# A nanobody on the β-sheet of Cas2

The starting design was a nanobody of 121 residues, modelled against the β-strands of the bacterial CRISPR-associated endoribonuclease Cas2. Nothing was measured at the bench: all structures and effects on binding were computed.

Target sequence: MYCILVYDISDKRVAKVLKHCRQFLNWIQNSVFEGELTEAKIEEMLIGIKKIIKKEEDSVILFSMQSNKYLKKEILGVEKSQLISNYI

Starting binder: QVQLQESGGGLVQAGGSLRLSCAASGRTFSTVMMGWFRQAPGTEREFVAAIIVKVRLTYYADSVKGRFTISIDKAKNTVYLQMNSLKPEDTAVYYCAATVWGGGTGTFDYWGQGTQVTVSS

Predicted structure:
Amino acid sequence: MYCILVYDISDKRVAKVLKHCRQFLNWIQNSVFEGELTEAKIEEMLIGIKKIIKKEEDSVILFSMQSNKYLKKEILGVEKSQLISNYI
Amino acid sequence: QVQLQESGGGLVQAGGSLRLSCAASGRTFSTVMMGWFRQAPGTEREFVAAIIVKVRLTYYADSVKGRFTISIDKAKNTVYLQMNSLKPEDTAVYYCAATVWGGGTGTFDYWGQGTQVTVSS
Repeated sequence: MYCILVYDISDKRVAKVLKHCRQFLNWIQNSVFEGELTEAKIEEMLIGIKKIIKKEEDSVILFSMQSNKYLKKEILGVEKSQLISNYI
Repeated sequence: QVQLQESGGGLVQAGGSLRLSCAASGRTFSTVMMGWFRQAPGTEREFVAAIIVKVRLTYYADSVKGRFTISIDKAKNTVYLQMNSLKPEDTAVYYCAATVWGGGTGTFDYWGQGTQVTVSS
């Protein structure tokens, strides 16, 4: 799956998140990572992000394309949202 | 609270071009991604193109790569879809959609009403 990770993370924690995410995805620009991951690697990456971020302050959105017709969205952090899959 | 309004749909011959616009209004400063989706009668809605607003990174469905271009005018809060080399299978209602920080539980947080694109042989 091709993944796009967009984040808004406190300066206190952003360095740790970047170090973790670089193991999985390519850092493209400030606030954006992208690359190909398996579903297992996505889960591993998200578990690690959850351990670093503070849900009340930090936000992460993961977009995934499982096929050329579908875009999947997953949300971590600030709070009015929950993890969901978006197939259109 | 973002409102999306599509425009620019219409009838065009195969091989032709059309440009769709999506004007965003309301609290647009929180917008993370905007995109285009389409749905033909009797089919599921499908992804067409998306742009990450902050950095203008673009993504396309394989069926439109090389023919369609998404872009944004941040001063006007407007996203465009330039559609070239149109084919009859591109016939659909095209929807604009947006994801925002702190958004709700839906697939995407906001959707437009749609604009019809019809490509004749």

Residues are numbered sequentially along each chain, not by an antibody scheme. In the binder's CDR1, Val32 rested on target Val6, and Met33 on target Ile4 and Phe63. In CDR2, Ile52 and Leu57 met target Val32, while Tyr59 hydrogen-bonded to target Glu34. From CDR3, Trp101 lay across target Val6, Tyr7, Asp8, Ser59 and Ile61, and Asp109 formed a salt bridge with target Lys73. The framework also took part, with Phe47 against target Met65 and Leu71, and Glu44 hydrogen-bonded to target Tyr70.

Each mutant was made from the best design so far and compared with it. Edits were carried forward only where stated.

## CDR3 and the neighbouring loops

With W101Q/G103K, the binder was predicted to grip the target more loosely than the starting design did. Binder Trp101 had covered a broad patch of the sheet, whereas Gly103 had only grazed target Lys80. The mutant could not be placed reliably, so its contacts were unknown. Loss of the large indole ring was a plausible cause, although the two edits could not be separated.

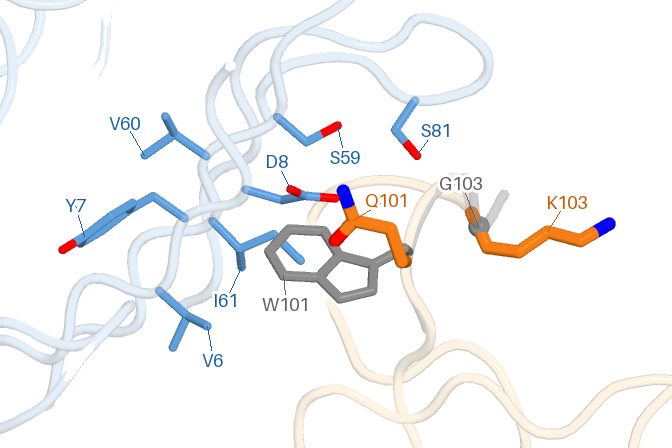
W101Q/G103K laid onto the earlier pose near target Val6, Asp8 and Ile61, with old side chains in gray, new ones in orange and target residues in blue. The close-ups each come from a single predicted structure, whose polar contacts are dashed; a bond that most other predictions lack is treated as absent in the text.

When the binder carried V32I/M33L/G102Q/G106I, its predicted affinity fell sharply. Binder Val32 and Met33 had sat on hydrophobic residues of the sheet, while Gly102 and Gly106 had lightly touched the target near Lys80 and Lys73, respectively. No dependable pose emerged. Reshaping the CDR1 contacts, adding bulk to a glycine-rich loop, or both may have spoiled the fit.

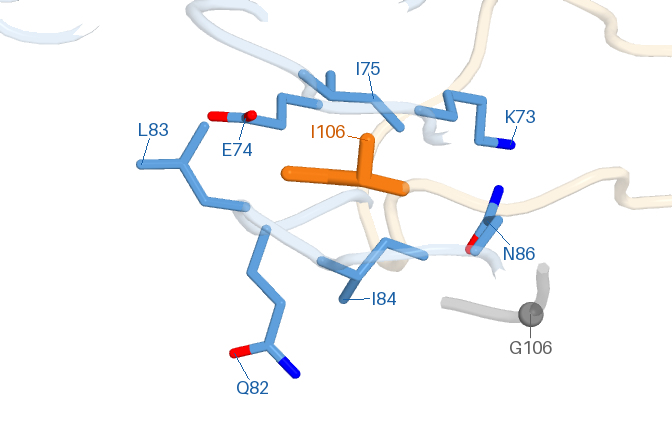
G106I laid onto the earlier pose, beside target Lys73, Ile75, Ile84 and Asn86.

T105S made the binder superior to the starting design in modelled binding, and the edit was kept. Binder Thr105 had merely brushed target Ile84, but serine hydrogen-bonded to the backbone of target Ile75. Binder Gly106 gained a main-chain hydrogen bond with target Lys73, Phe108 settled against target Phe63, and Tyr59 shifted its packing from target Tyr2 to Glu34. Serine retains threonine's hydroxyl without its methyl group, which may have let the loop lie closer along the target strand.

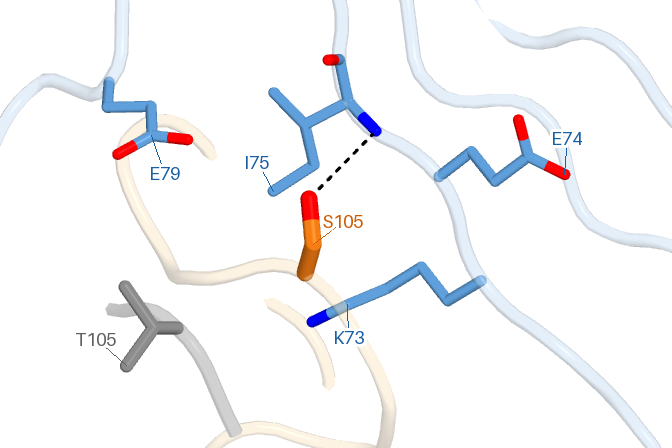
T105S near target Lys73, Glu74 and Ile75, with the old binder laid onto the new pose.

For T99I, the prediction was a large loss in affinity. Isoleucine touched target Phe63 and Lys73 just as threonine had, but the surroundings changed. Binder Phe108 left target Phe63, Phe47 left target Leu71, and Gly102 lost a backbone hydrogen bond with target Lys80, although Ala61 gained contact with target Asn68. The larger side chain may have acted as a wedge, a hazard even beside a hydrophobic partner.

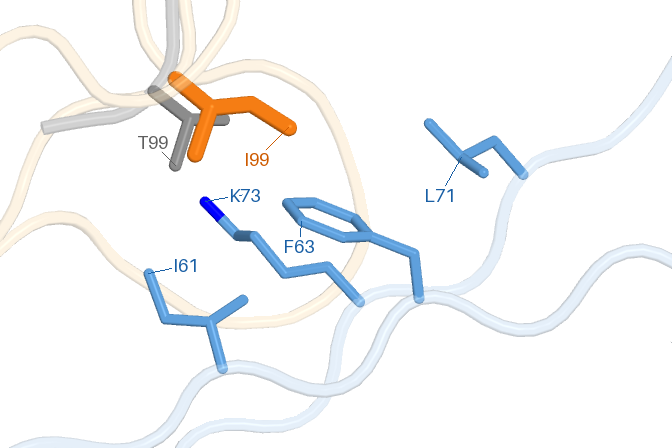
T99I among target Ile61, Phe63, Leu71 and Lys73.

The V55T/G104S mutant was computed to bind more strongly than the best design so far, and both edits were carried forward. Binder Val55 had by then only skimmed target Gln29, Asn30 and Val32, whereas threonine rested against Gln29. Binder residue 104 hydrogen-bonded to target Lys73 through its backbone before and after. A small polar group may suit the glutamine, and serine may restrain a loop more than glycine does, but neither edit was tested alone.

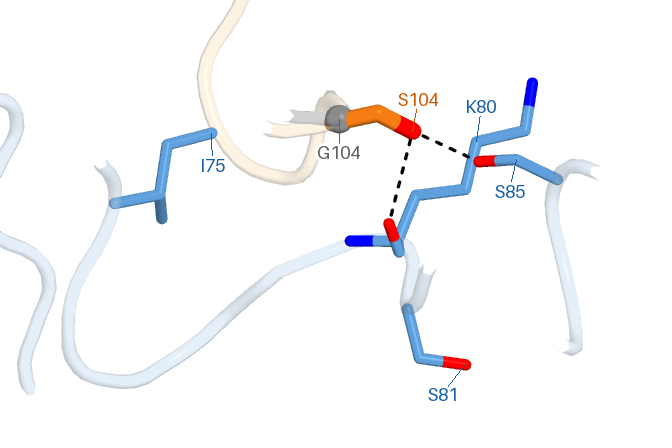
G104S with target Ile75, Lys80, Ser81 and Ser85.

## The tip of CDR3

Once W101R was made, the binder was expected to hold the target more loosely than the best design so far. Arginine formed a salt bridge with target Asp8 and still touched target Ser59, but gave up tryptophan's contacts with target Val6, Tyr7 and Ile61. The backbone bond from binder Gly103 to target Lys80 also disappeared. A charge pair, which carries a cost in shed water, apparently could not replace a broad ring on this partly hydrophobic patch.

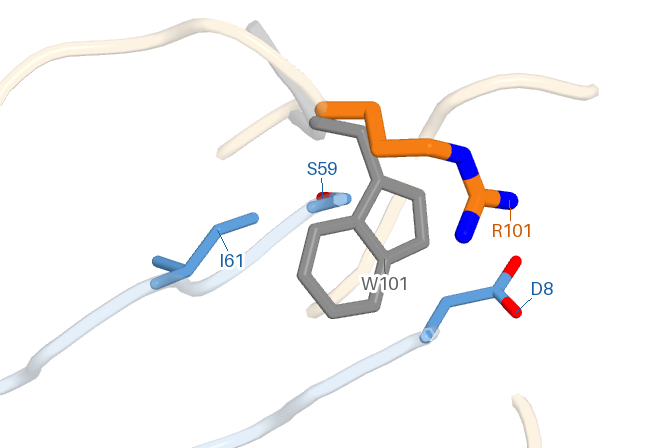
W101R near target Asp8, Ser59 and Ile61, with the old binder laid onto the new pose.

With G102F/G103D, computed affinity dropped steeply. Each glycine had hydrogen-bonded, backbone to backbone, with target Lys80. In the mutant the pose shifted: binder Phe102 leaned on target Ser59, and Asp103 found no lasting partner. The bonds from binder Ser104 and Gly106 to target Lys73, and from Ser105 to target Ile75, were lost too. Glycine permits backbone angles that other residues resist, and the loop probably relied on that freedom.

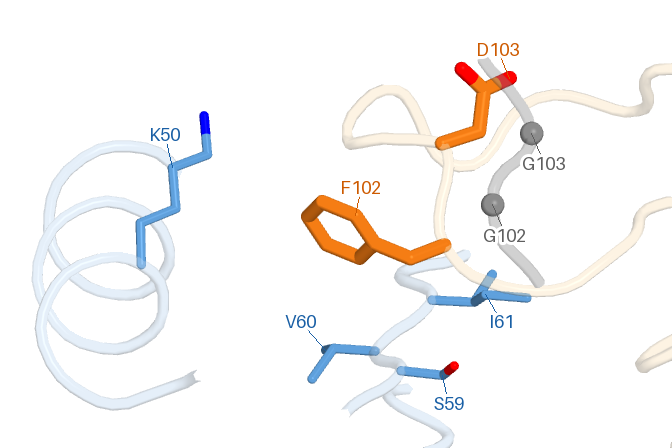
G102F/G103D near target Lys50, Ser59 and Ile61, with the old binder laid onto the new pose.

G103F alone left the binder far inferior to the best design so far in predicted binding. The backbone bond between binder Gly103 and target Lys80 gave way to glancing contacts with target Ile75, Glu79 and Lys80. The ring seemed to find no pocket that could repay the loss, which suggested that this position served mainly through its backbone.

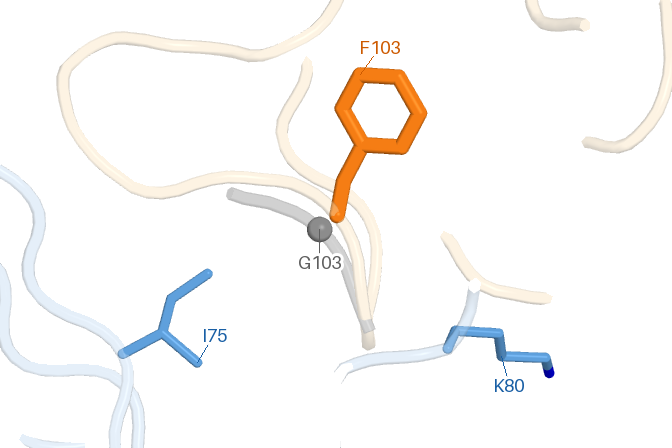
G103F beside target Ile75 and Lys80.

## CDR2 and the flanks of CDR3

The forecast for I52L/Y59S/S104D/Y110F was a loss in affinity. Binder Leu52 kept target Val32 and added Val6, while Leu57 moved from target Val32 to Ile4. Serine at binder position 59 touched target Met65 but lacked tyrosine's packing on target Ile4 and Glu34 and its hydrogen bond to the latter. Binder Asp104 preserved the backbone bond to target Lys73, and position 110 had no stable contact in either form. Removing Tyr59 was the most visible change, though its share of the loss was not isolated.

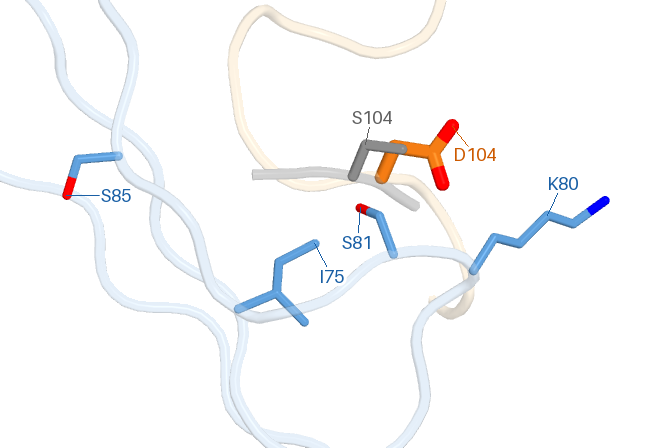
S104D with target Ile75, Lys80, Ser81 and Ser85.

The T99L/G106D mutant was predicted to bind much less strongly than the best design so far. Binder Thr99 had lain against target Phe63 and hydrogen-bonded to target Lys73, whose backbone was paired with binder Gly106. The mutant's placement was too uncertain to read. Crowding at position 99 would agree with T99I, but replacing the glycine could also have contributed.

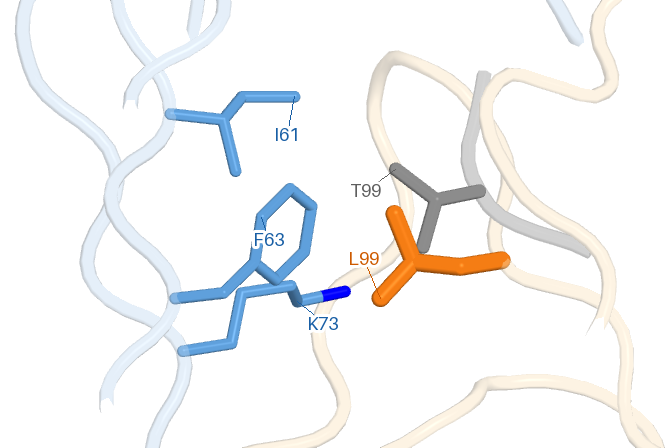
T99L among target Ile61, Phe63 and Lys73.

After T107I, the binder's modelled grip was looser than that of the best design so far. Threonine and isoleucine made the same backbone hydrogen bond to target Lys73, and nothing changed elsewhere in the contacts, which therefore did not explain the result.

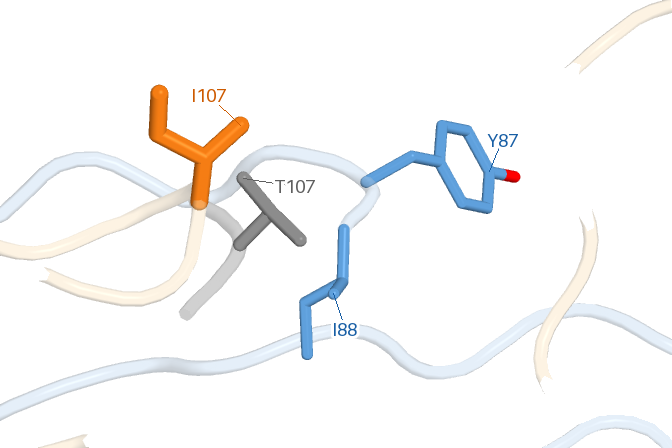
T107I beside target Tyr87 and Ile88.

When the binder carried W101Y/G103F/S104D/Y110W, its expected affinity fell a long way. Beforehand, binder Trp101 had covered the patch around target Val6 and Ile61, the backbones of Gly103 and Ser104 had bonded to target Lys80 and Lys73, and Tyr110 had lacked a steady partner. No trustworthy pose was found afterwards. Since G103F had been very damaging alone, this mutant said little about whether tyrosine could stand in for tryptophan.

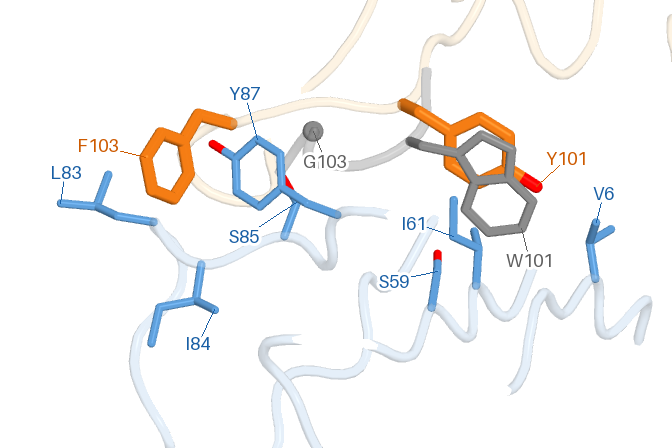
W101Y/G103F with target Val6, Ser59, Ile61, Ile84 and Tyr87.

Y59F/D109S made the binder markedly inferior to the best design so far in computed binding. The edits removed the hydroxyl with which binder Tyr59 could bond to target Glu34 and the charge with which Asp109 paired with target Lys73. The resulting complex was poorly defined. These polar links may have helped to fix the binder's orientation, although their separate roles were not resolved here.

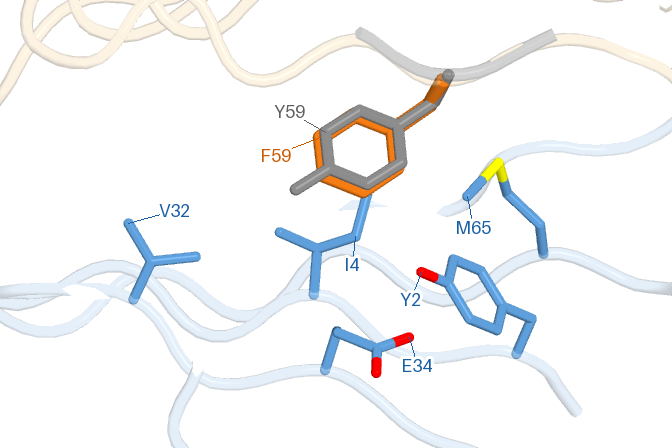
Y59F among target Tyr2, Ile4, Glu34 and Met65.

For L57F, the calculation pointed to a loss in affinity. Leucine had fitted against target Ile28, Gln29 and Val32; phenylalanine kept Ile28 but otherwise turned to target Ile4 and Glu34. Nearby, binder Tyr59 gained contact with target Tyr2 and Met65 and lost its hydrogen bond to Glu34. The new ring appeared to intrude on the tyrosine's place, trading a directional bond for less useful packing.

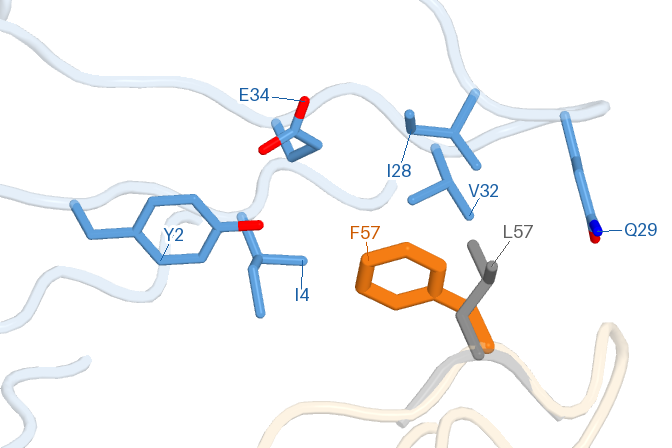
L57F with target Ile4, Ile28, Gln29, Val32 and Glu34.

The S104H/D109K mutant was modelled as binding far less strongly than the best design so far. Binder His104 retained the backbone bond to target Lys73, but Lys109 scarcely reached that residue, and the salt bridge was gone. The pose moved, and binder Gly102 and Gly103 parted from the backbone of target Lys80. Repulsion between the lysines was a likely factor, with the bulk of histidine a possible second.

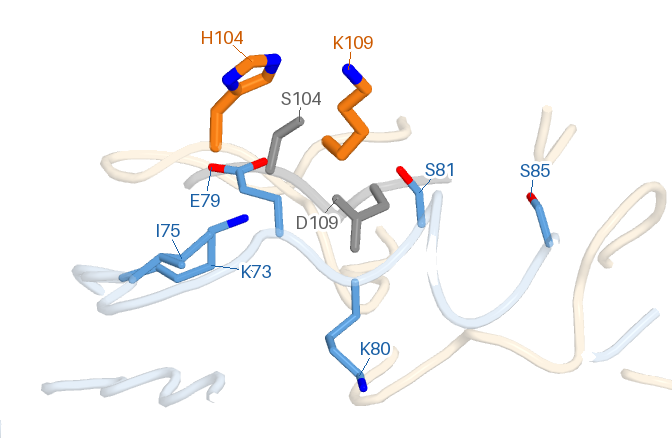
S104H/D109K with target Lys73, Ile75, Glu79 and Lys80.

With I52W/S105L, the binder was predicted to hold the target much more loosely than the best design so far. Binder Ile52 had rested on target Val32, and Ser105 had bonded to the backbone of target Ile75. No reliable arrangement was obtained for the mutant. Tryptophan may have been too large for its site, and leucine had no hydroxyl to offer, so either edit could have been responsible.

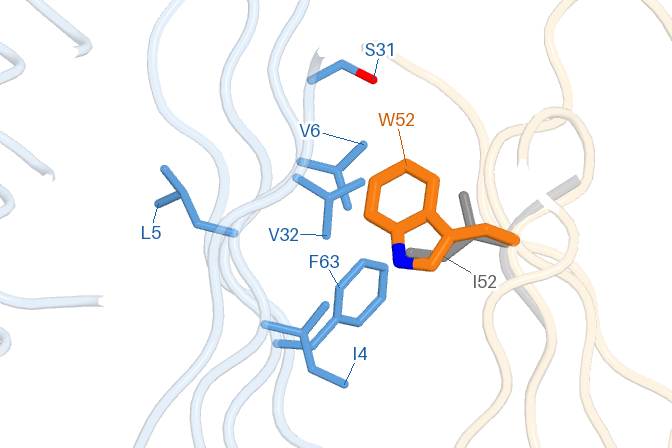
I52W laid onto the earlier pose, near target Ile4, Val6, Val32 and Phe63.

## Around target Phe63 and Lys73

When the binder carried T31I/K54R/T99A/F108M, its predicted affinity rose, and all four edits were kept. Binder Arg54 hydrogen-bonded to target Ser31, which lysine had only brushed. Ala99 stayed against target Phe63 and Lys73 without threonine's hydrogen bond. Met108 touched target Phe63 and Leu71 more lightly than phenylalanine had, and binder position 31 remained without a steady contact. The new hydrogen bond or relief of crowding near target Phe63 might have accounted for the gain, but no single edit could be credited.

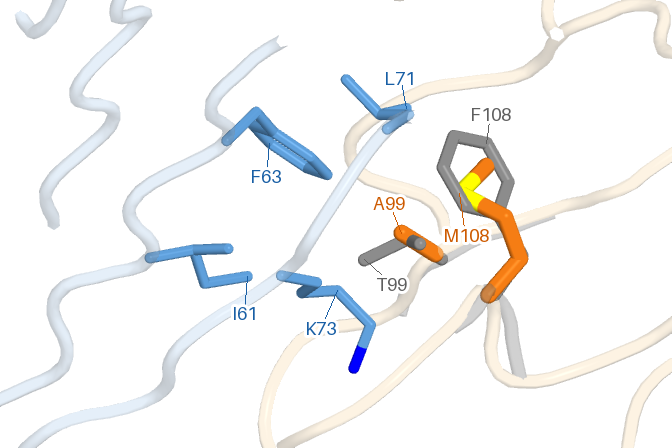
T99A/F108M among target Ile61, Phe63, Leu71 and Lys73.

G106I left the binder inferior to this new best design in modelled binding. Isoleucine maintained the main-chain pairing with target Lys73, but its neighbours rearranged. Binder Ser105 took over from Ser104 in bonding to that lysine, Ala99 lost contact with it, and Gly102 lost its backbone bond with target Lys80. A β-branched residue probably distorted the loop even while its own bond survived.

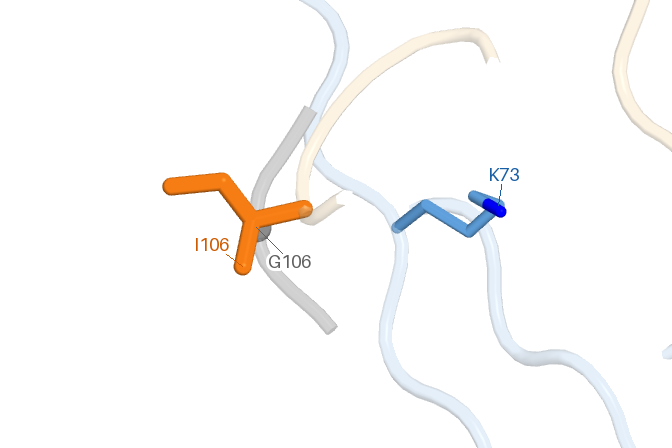
G106I beside target Lys73.

For D109N, the prediction was a loss in affinity. Where aspartate had formed a salt bridge with target Lys73, asparagine made only faint contact, and binder Gly102 again lost its bond with target Lys80. Because the two side chains are nearly the same size and shape, this was the clearest sign that the negative charge itself mattered.

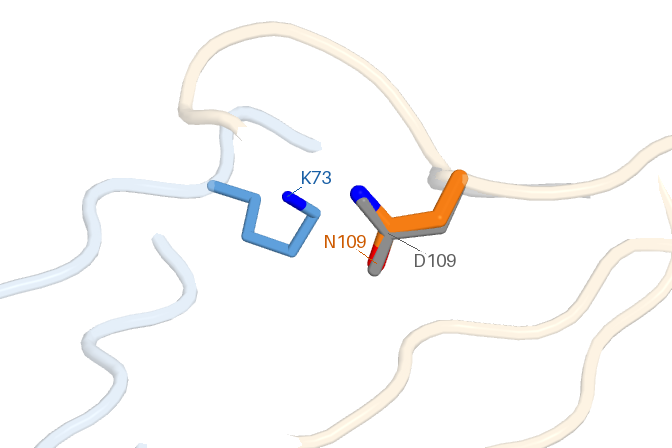
D109N beside target Lys73.

## The interface as a whole

The best design overall carried T31I/K54R/V55T/T99A/G104S/T105S/F108M. It was predicted to bind far better than the starting design, and its interface was modelled with confidence.

Final binder: QVQLQESGGGLVQAGGSLRLSCAASGRTFSIVMMGWFRQAPGTEREFVAAIIVRTRLTYYADSVKGRFTISIDKAKNTVYLQMNSLKPEDTAVYYCAAAVWGGSSGTMDYWGQGTQVTVSS

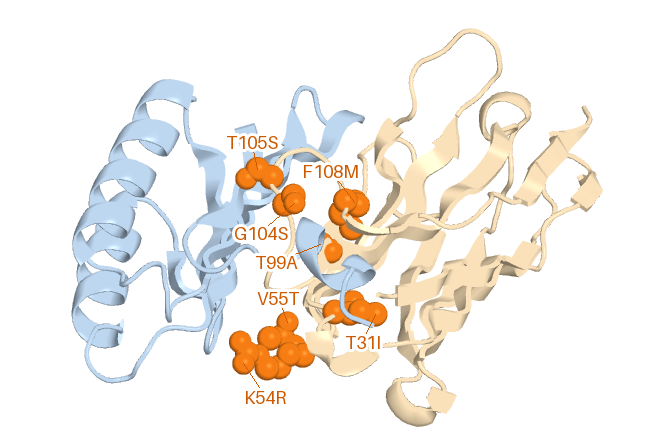
The final complex, with the target in pale blue, the binder in pale orange and the side chains that differ from the start as orange spheres.

On the face of the sheet, the predictions favoured a broad aromatic side chain at binder position 101, with tryptophan spanning target Val6 to Asp8, Ser59 and Ile61. Beside target Phe63 they favoured a small residue at binder position 99, alanine or threonine. In CDR2 they preferred leucine at 57 against target Ile28 and Val32, leaving Tyr59 room to hydrogen-bond to target Glu34. Binder Arg54 and Thr55 met target Ser31 and Gln29, though each was supported only as part of a combined mutant. Framework contacts with target Met65 and Asn68 to Leu71 completed the interface but were never edited.

Along target Lys73, Ile75 and Lys80, the predictions favoured a slim CDR3 that bonded largely through its backbone, with glycine at binder positions 102, 103 and 106, serine at 104 and 105, threonine at 107, and a negative charge at 109 facing target Lys73. They argued against adding bulk to that loop or to binder positions 57 and 99, trading Trp101 for a polar or charged residue, and removing the charge of Asp109.